Mutants of a helical minibinder against an Actinomycetes cysteine methyltransferase

The binder covers a patch of the cysteine methyltransferase where helices meet loops. The surface is rich in arginine, with glycines and alanines in between that leave stretches of backbone exposed. All structures and binding outcomes described here come from computation, not from measurement.

Target sequence: MPGATEPMDETEIDEYADAVLSAVEAVPVGRVSSYGAIAAQVGRALGRGGPRQVARVMRAYGAAVPWYRIARADGTLAPEVASRQAELLATEGVPVRNGRVPRSFRL

Starting binder, 91 residues: SKKEKIERKFEADLKEYEEDLKDLKEELRGSVELLQQVIEKLKNNPENAEELEKEIEELKEEIEELKKMIANVEEQIRRLIEEYKRKIKAQ

Structure prediction before any mutation:
């Protein structure tokens, strides 16, 4: 029996990270949410986390979800990814004007 | 010690939330300042009233969303403090 490795790495994607990634995955094509909105949604469900913790999850695990649909609360893009993010948003018909996603595209 | 680890984690988590609040409050201040500017612009440009009134309503919505995000972080700080108190009491 007991030689089985605990699935700590499978459970290492903790409940919080999974909730964040699921919330991001649910953002519709052509729409943009924010780190703060994701944090509030997950915070209501799990009782913890803020925008910076969402950003950390996204840096660690976000490559496989539509991370580019997440901007700052005022619609601006994080500087380190802004160019790539704008390119990906353009493929979904979402413009970035003066470094900002227009409100009509934001949830 | 276990107590010291609990204290260090609490302090780190609290600092991160405080930085979240600082960032969100700065964004809120900027949106409020922009709202004030657009309201003044409306007074001076009645020919553009429909466009400017739409912009005002969109900024009000943004401001309300920022307030909700701030409230979330404030609630998480409250929960963090209560969890810390429980963990320390259990030591």
């Amino acid at each position: 029996m007991p030689g089985a490795t605990e699935p700590m790495d499978e459970t290492e994607i903790d409940e919080y990270a999974d909730a964040v990634l699921s919330a991001v995955e649910a953002v519709p094509v052509g729409r943009v949410s924010s780190y703060g909105a994701i944090a509030a949604q997950v915070g209501r469900a799990l009782g913890r986390g803020g925008p910076r913790q969402v950003a950390r999850v996204m840096r660690a695990y976000g490559a496989a979800v539509p991370w580019y649909r997440i901007a700052r609360a005022d619609g601006t893009l994080a500087p380190e990814v802004a160019s790539r993010q704008a390119e990906l948003l353009a493929t979904e018909g979402v413009p970035v004007r003066n470094g900002r996603v227009p409100r009509s595209f934001r949830l | 010690s276990k107590k010291e680890k609990i204290e260090r984690k609490f302090e780190a988590d609290l600092k991160e939330y405080e930085e979240d609040l600082k960032d969100l409050k700065e964004e809120l201040r900027g949106s409020v300042e922009l709202l004030q500017q657009v309201i003044e612009k409306l007074k001076n440009n009645p020919e553009n009233a429909e466009e400017l009134e739409k912009e005002i309503e969109e900024l009000k919505e943004e401001i309300e969303e920022l307030k909700k995000m701030i409230a979330n972080v404030e609630e998480q700080i409250r929960r963090l403090i209560e969890e810390y108190k429980r963990k320390i009491k259990a030591q």

The binder lays two helices across this patch. On the first, E16, E19, D20 and D23 gather around target R52, Y17 meets target G49, and E27 reaches the target loop at A73 and D74. The second runs from target R100, R103 and R106, past the target helix bearing G36, A37 and A40, to target G47 and R48. Each mutant is made from the incumbent, the best design so far, and compared with it. All mutations are in the binder.

Mutant 1, M69Q in the second helix, gives a predicted gain. The methionine lies against target G36, A37 and A73, while the glutamine keeps the G36 contact and adds a hydrogen bond to target S34. An amide that can pair with the serine seems to suit this spot better than broader nonpolar contact. M69Q is carried forward.

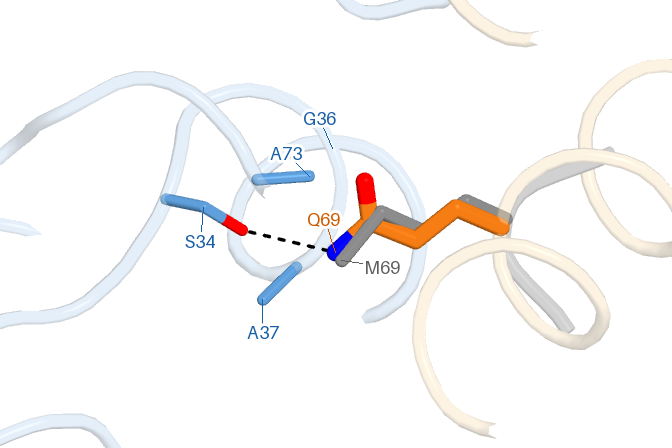
M69Q beside target S34, G36, A37 and A73, with the old side chain gray, the new one orange and target residues blue. Here and below, any dashes link polar atoms that lie close in one sampled model; a bond that most other predictions lack is treated as absent in the text.

Mutant 2 is E62S, also in the second helix, and the modelled interface deteriorates sharply. E62 rests against target D74 and forms salt bridges with target R100 and R106. With serine, the binder cannot be placed reliably, probably because this side chain has neither the charge nor the reach to engage the arginines. The incumbent stays.

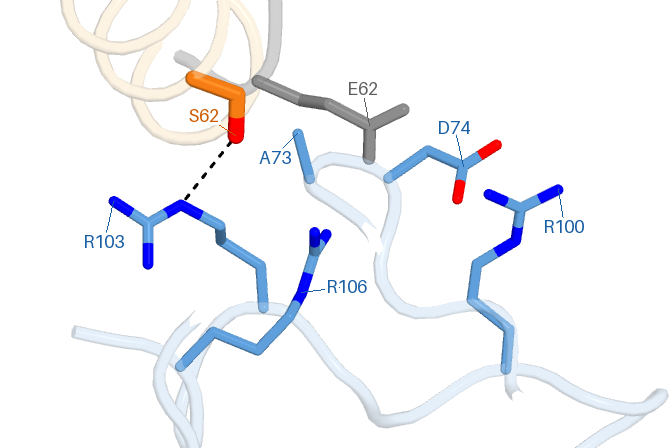
E62S with target D74, R100, R103 and R106.

Mutant 3, E19L in the first helix, is predicted to be advantageous. The glutamate both touches target R52 and forms a salt bridge with it, and leucine keeps the contact without the charge. With other binder acids already nearby, a nonpolar surface against the arginine's hydrocarbon stem may be worth more than another carboxylate. The incumbent is now M69Q+E19L.

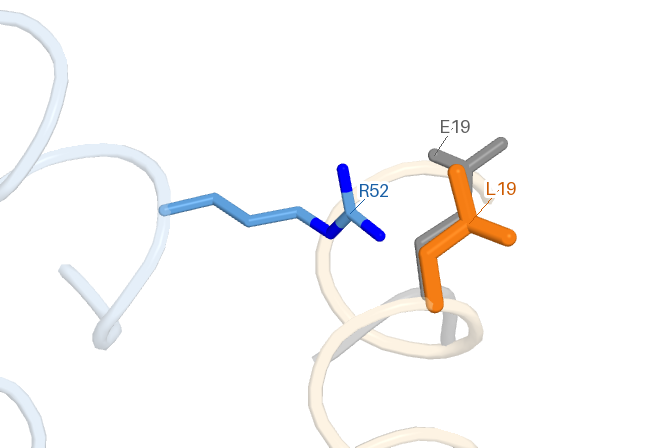
E19L next to target R52.

Mutant 4, I6F, is predicted to be tolerated, with essentially no change. Neither side chain makes lasting contact with the target from this position early in the first helix, so the ring apparently has nothing to add. I6 is retained.

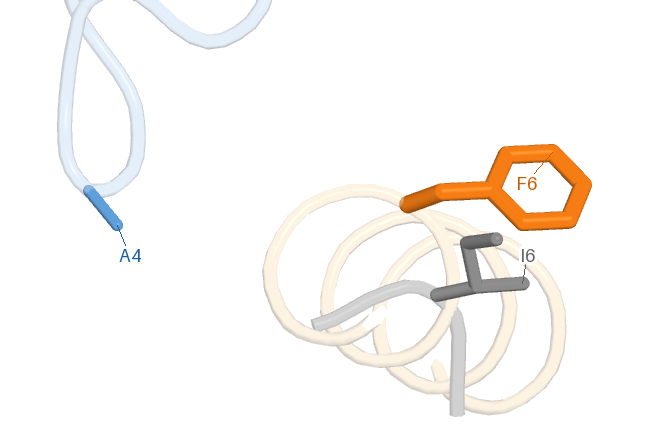
I6F shown with target A4.

Mutant 5, L24Y+E61D, brings a large predicted loss. In the incumbent, L24 on the first helix only grazes target P51 and A73, and E61 on the second only grazes target R103. The mutant has no dependable bound arrangement. Tyrosine may crowd the interface, or aspartate may weaken the helix, but their effects cannot be separated. Neither is kept.

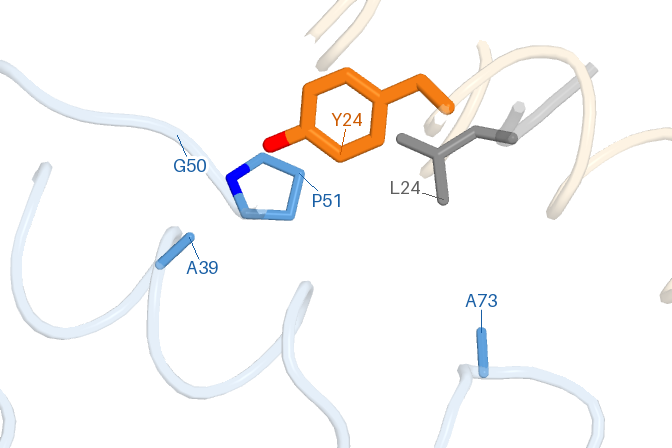
L24Y among target A39, G50, P51 and A73.

Mutant 6, D20E, is predicted to be severely damaging. D20 nestles against target G50, P51 and R52, where a loop enters a helix, and hydrogen-bonds to the R52 backbone. Glutamate preserves the charge, yet the binder's placement becomes uncertain. The extra methylene probably carries the carboxylate past its backbone partner. D20 stays.

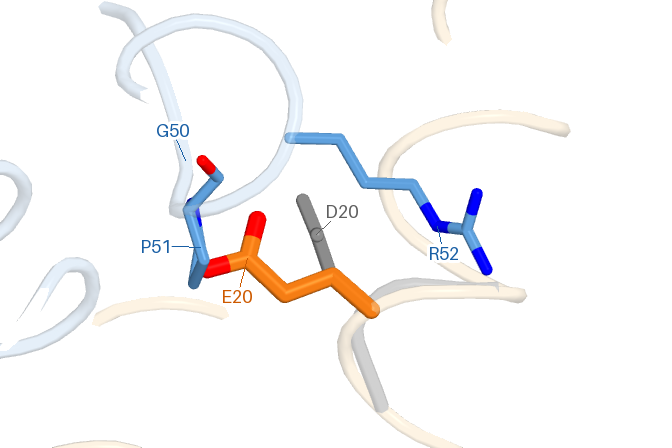
D20E laid onto the earlier design's pose, with target G50, P51 and R52.

With mutant 7, Y17F, the modelled interface deteriorates greatly. Y17 lies on target G49 and hydrogen-bonds to its backbone. Phenylalanine lacks only the hydroxyl, but no convincing complex emerges, which suggests that the hydrogen bond is important and the ring alone is insufficient. The tyrosine is kept.

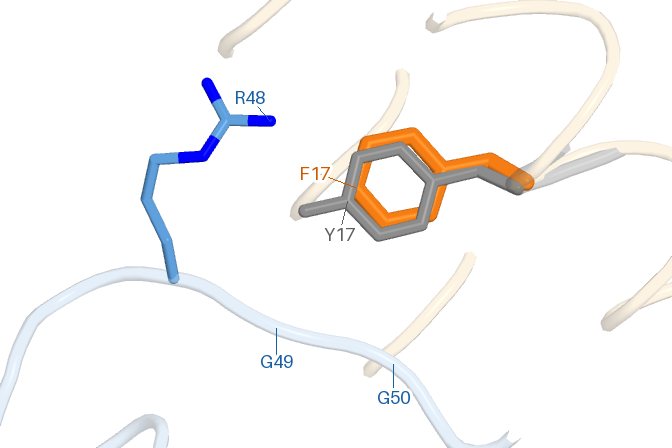
Y17F beside target R48, G49 and G50.

Mutant 8, L19A, gives a predicted loss. Alanine still touches target R52, and binder D20 gains a salt bridge to that arginine, but target A73 loses its backbone hydrogen bond with binder E27 and its contact with binder L66. Leucine's larger surface may help seat the binder in a way that preserves these more distant contacts. L19 remains.

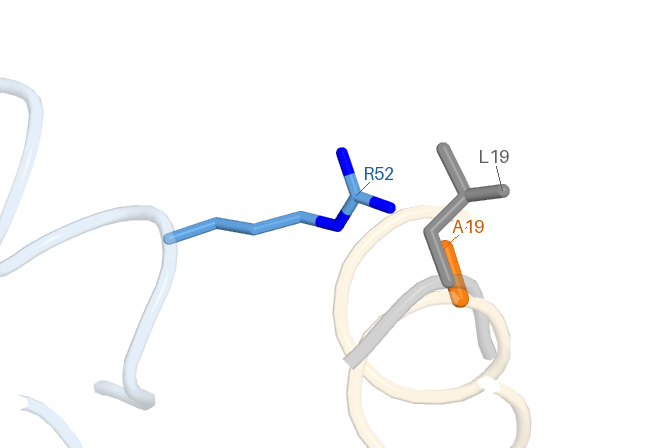
L19A next to target R52.

Mutant 9, D20L+E62D, is predicted to be highly damaging and is set aside. No trustworthy placement is found, so the explanation rests on the old contacts. A leucine side chain cannot hydrogen-bond to the backbone of target R52, and aspartate at binder position 62 may fall short of target R100 and R106. Either or both could be responsible.

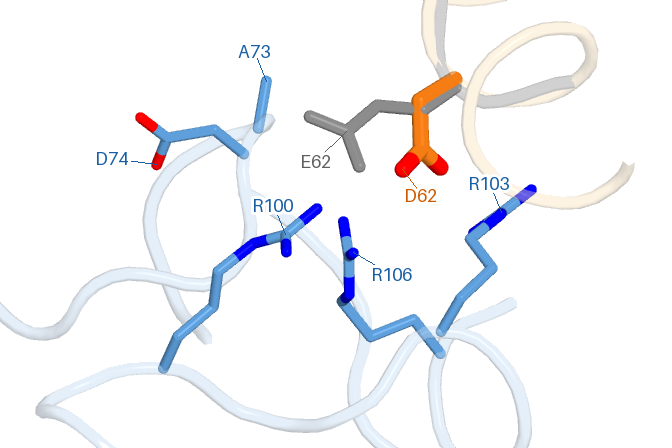
E62D laid onto the earlier design's pose, with target D74, R100, R103 and R106.

For mutant 10, E16W+E62I, the predicted loss is large. The pair removes the acid on the first helix that bridges to target R56 and the acid on the second that bridges to target R100 and R106, and the binding mode is left unresolved. Lost charge pairing is a plausible cause, although the share due to E16W is unknown. The incumbent is unchanged.

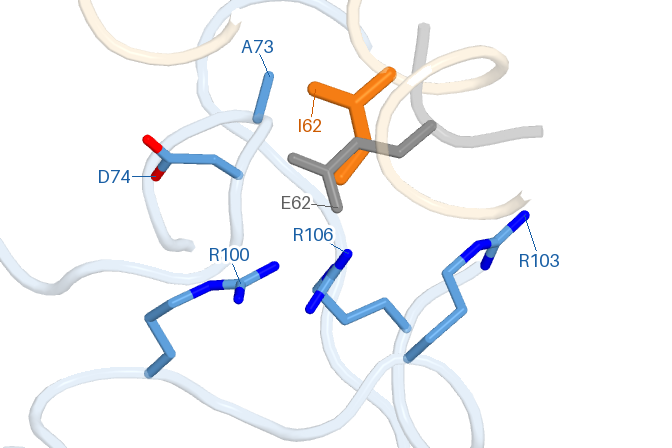
E62I with target D74, R100, R103 and R106.

Mutant 11 is L19F+L59M, and the modelled interface deteriorates badly. L19 sits against target R52, while L59 on the second helix has only a glancing contact with target R100. The mutant settles into no reliable position. A rigid ring may fit beside the arginine less well than leucine does, but the methionine cannot be excluded as a cause. Both leucines stay.

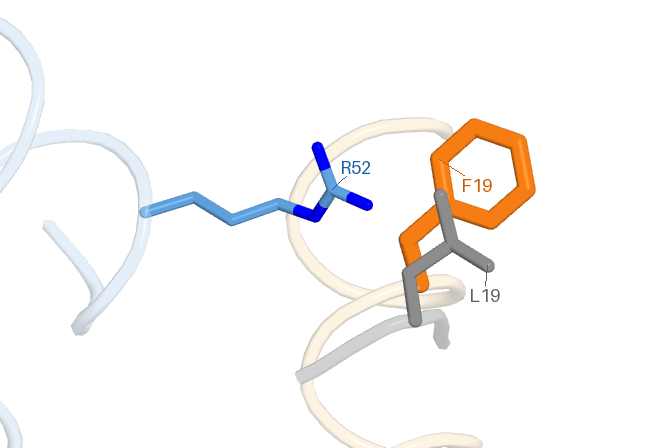
L19F next to target R52.

Mutant 12, D20W, produces a large predicted loss and is dropped. The model cannot dock it with any certainty. Tryptophan removes the carboxylate that meets the backbone of target R52 and puts a bulky ring near target G50 and P51. Together with D20E, this points to a tight site suited to a short hydrogen-bond acceptor.

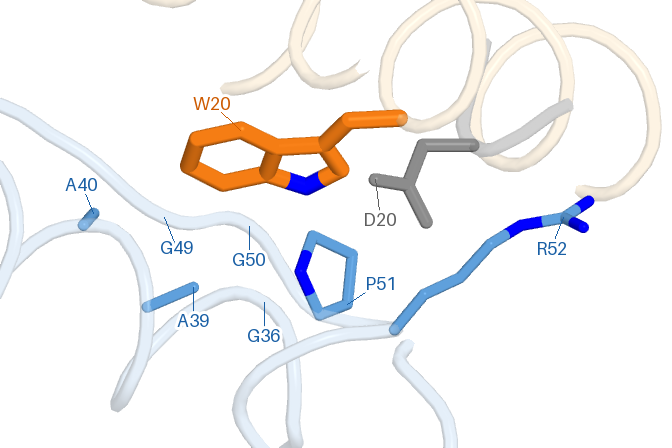
D20W among target G36, A39, A40 and G49 through R52.

Mutant 13, E62K+K87M, is predicted to be strongly damaging. K62 still touches target D74, but the salt bridges to target R100 and R106 disappear, and binder E27 lets go of target A73 and D74. New contacts from binder D20 to target R52 and from binder Q76 to target G47 do not compensate. Binder position 87 has no persistent target contact before or after, so the charge reversal is the likelier cause. Neither mutation is retained.

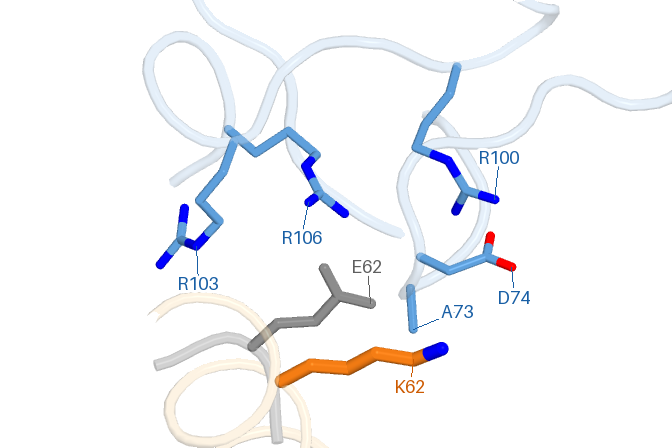
E62K with target A73, D74, R100, R103 and R106.

Mutant 14, Y17R+E62L, gives a steep predicted loss. R17 stays against target G49 but lacks tyrosine's backbone hydrogen bond. L62 touches target A73 and D74 but cannot form salt bridges, and the surrounding contacts shift as in mutant 13. Each mutation keeps surface contact while giving up a polar interaction, so both may contribute. The incumbent stands.

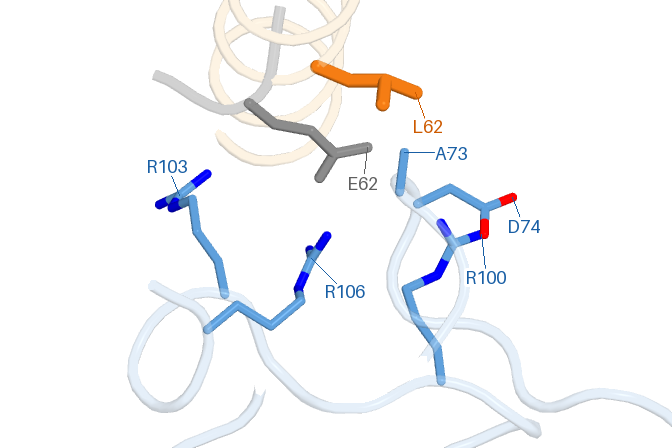
E62L with target A73, D74, R100, R103 and R106.

In mutant 15, E62A, the modelled interface deteriorates severely. Alanine scarcely reaches target R106, and the glutamate's salt bridges and contact with target D74 are gone. Binder E27 also loses its hydrogen bonds to the target loop, although binder D20 gains a salt bridge to target R52. Like E62S, this single mutation argues that the long acidic side chain holds this end of the interface. E62 stays.

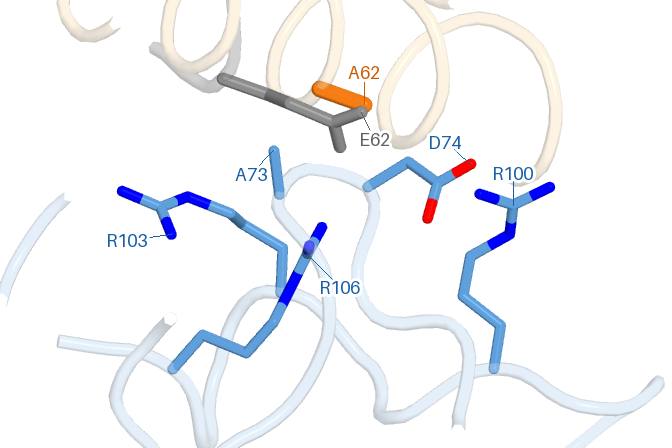
E62A with target A73, D74, R100, R103 and R106.

Mutant 16, E61Y+E62R, is predicted to be damaging. Y61 merely brushes target L107. R62 finds a hydrogen bond to the backbone of target A73, but it gives up the salt bridges and puts a positive charge near target R106. Elsewhere, binder L19 and D20 gain polar contacts with target R52, binder E27 trades its backbone hydrogen bonds for simple contact with target A73, and binder L66 leaves that alanine. The contacts do not settle why the loss is milder than in other mutants at position 62. The pair is not kept.

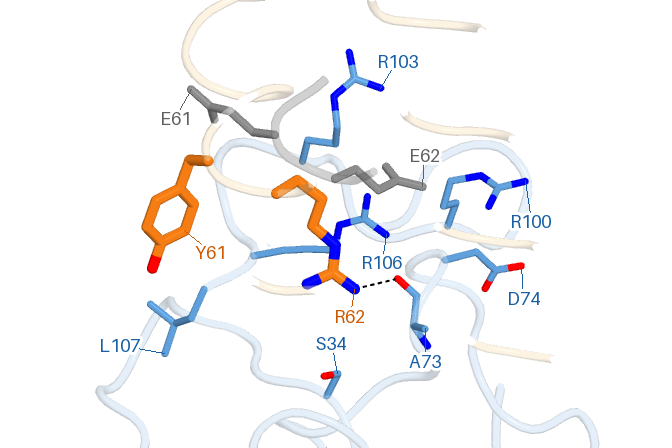
E61Y+E62R with target A73, D74, R100, R103, R106 and L107.

Mutant 17, E27Q+L34R, gives a large predicted gain. E27 hydrogen-bonds to the backbone of target A73 and D74, but holds its negative charge close to that of D74. Q27 keeps those bonds without the repulsion and also lies against target R72. Binder D23 moves its salt bridge from target R52 to R72, and binder E16 exchanges its packing on target R52 for a salt bridge. Further along the first helix, L34 only skims target R100 and R34 has no stable target contact. Relief of repulsion by E27Q is therefore the more plausible explanation, though no mutant isolates it. Both mutations are carried forward.

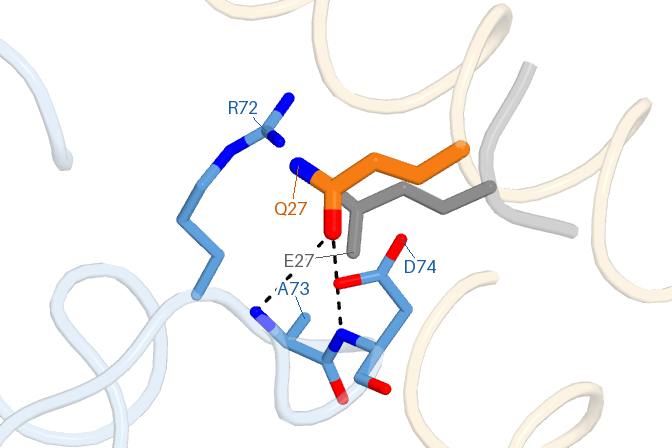
E27Q beside target R72, A73 and D74.

The best design overall is E19L+E27Q+L34R+M69Q, a large predicted gain over the start, with a confidently modelled interface.

Final binder: SKKEKIERKFEADLKEYELDLKDLKEQLRGSVERLQQVIEKLKNNPENAEELEKEIEELKEEIEELKKQIANVEEQIRRLIEEYKRKIKAQ

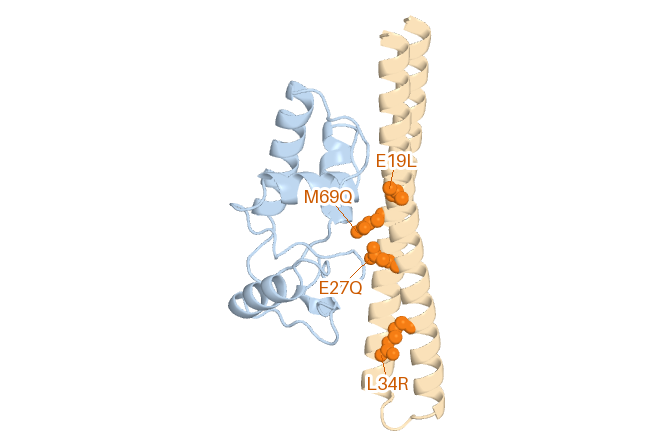
The whole final complex, with the target pale blue, the binder pale orange and the side chains that differ from the start as orange spheres.

The predictions favor a binder that pairs acids with the target's arginines and fits polar groups closely to its exposed backbone. The clearest supports are binder positions 17, 20 and 62: a tyrosine with its hydroxyl for target G49, a short aspartate for the backbone of target R52, and a glutamate reaching target R100 and R106. Around them, the favored binder residues are leucine at 19 against target R52, glutamine at 69 for target S34 and, on the evidence of a paired mutation, neutral glutamine at 27 beside target D74.

The predictions argue against removing the hydroxyl at binder position 17, lengthening or enlarging the side chain at 20, shrinking 19 to alanine, and neutralizing or reversing the charge at 62. Less certainly, they disfavor aromatic rings at 19 and 24 and an acid at 27. Even on this arginine-rich surface, the predicted value of a negative charge depends on exactly where it sits.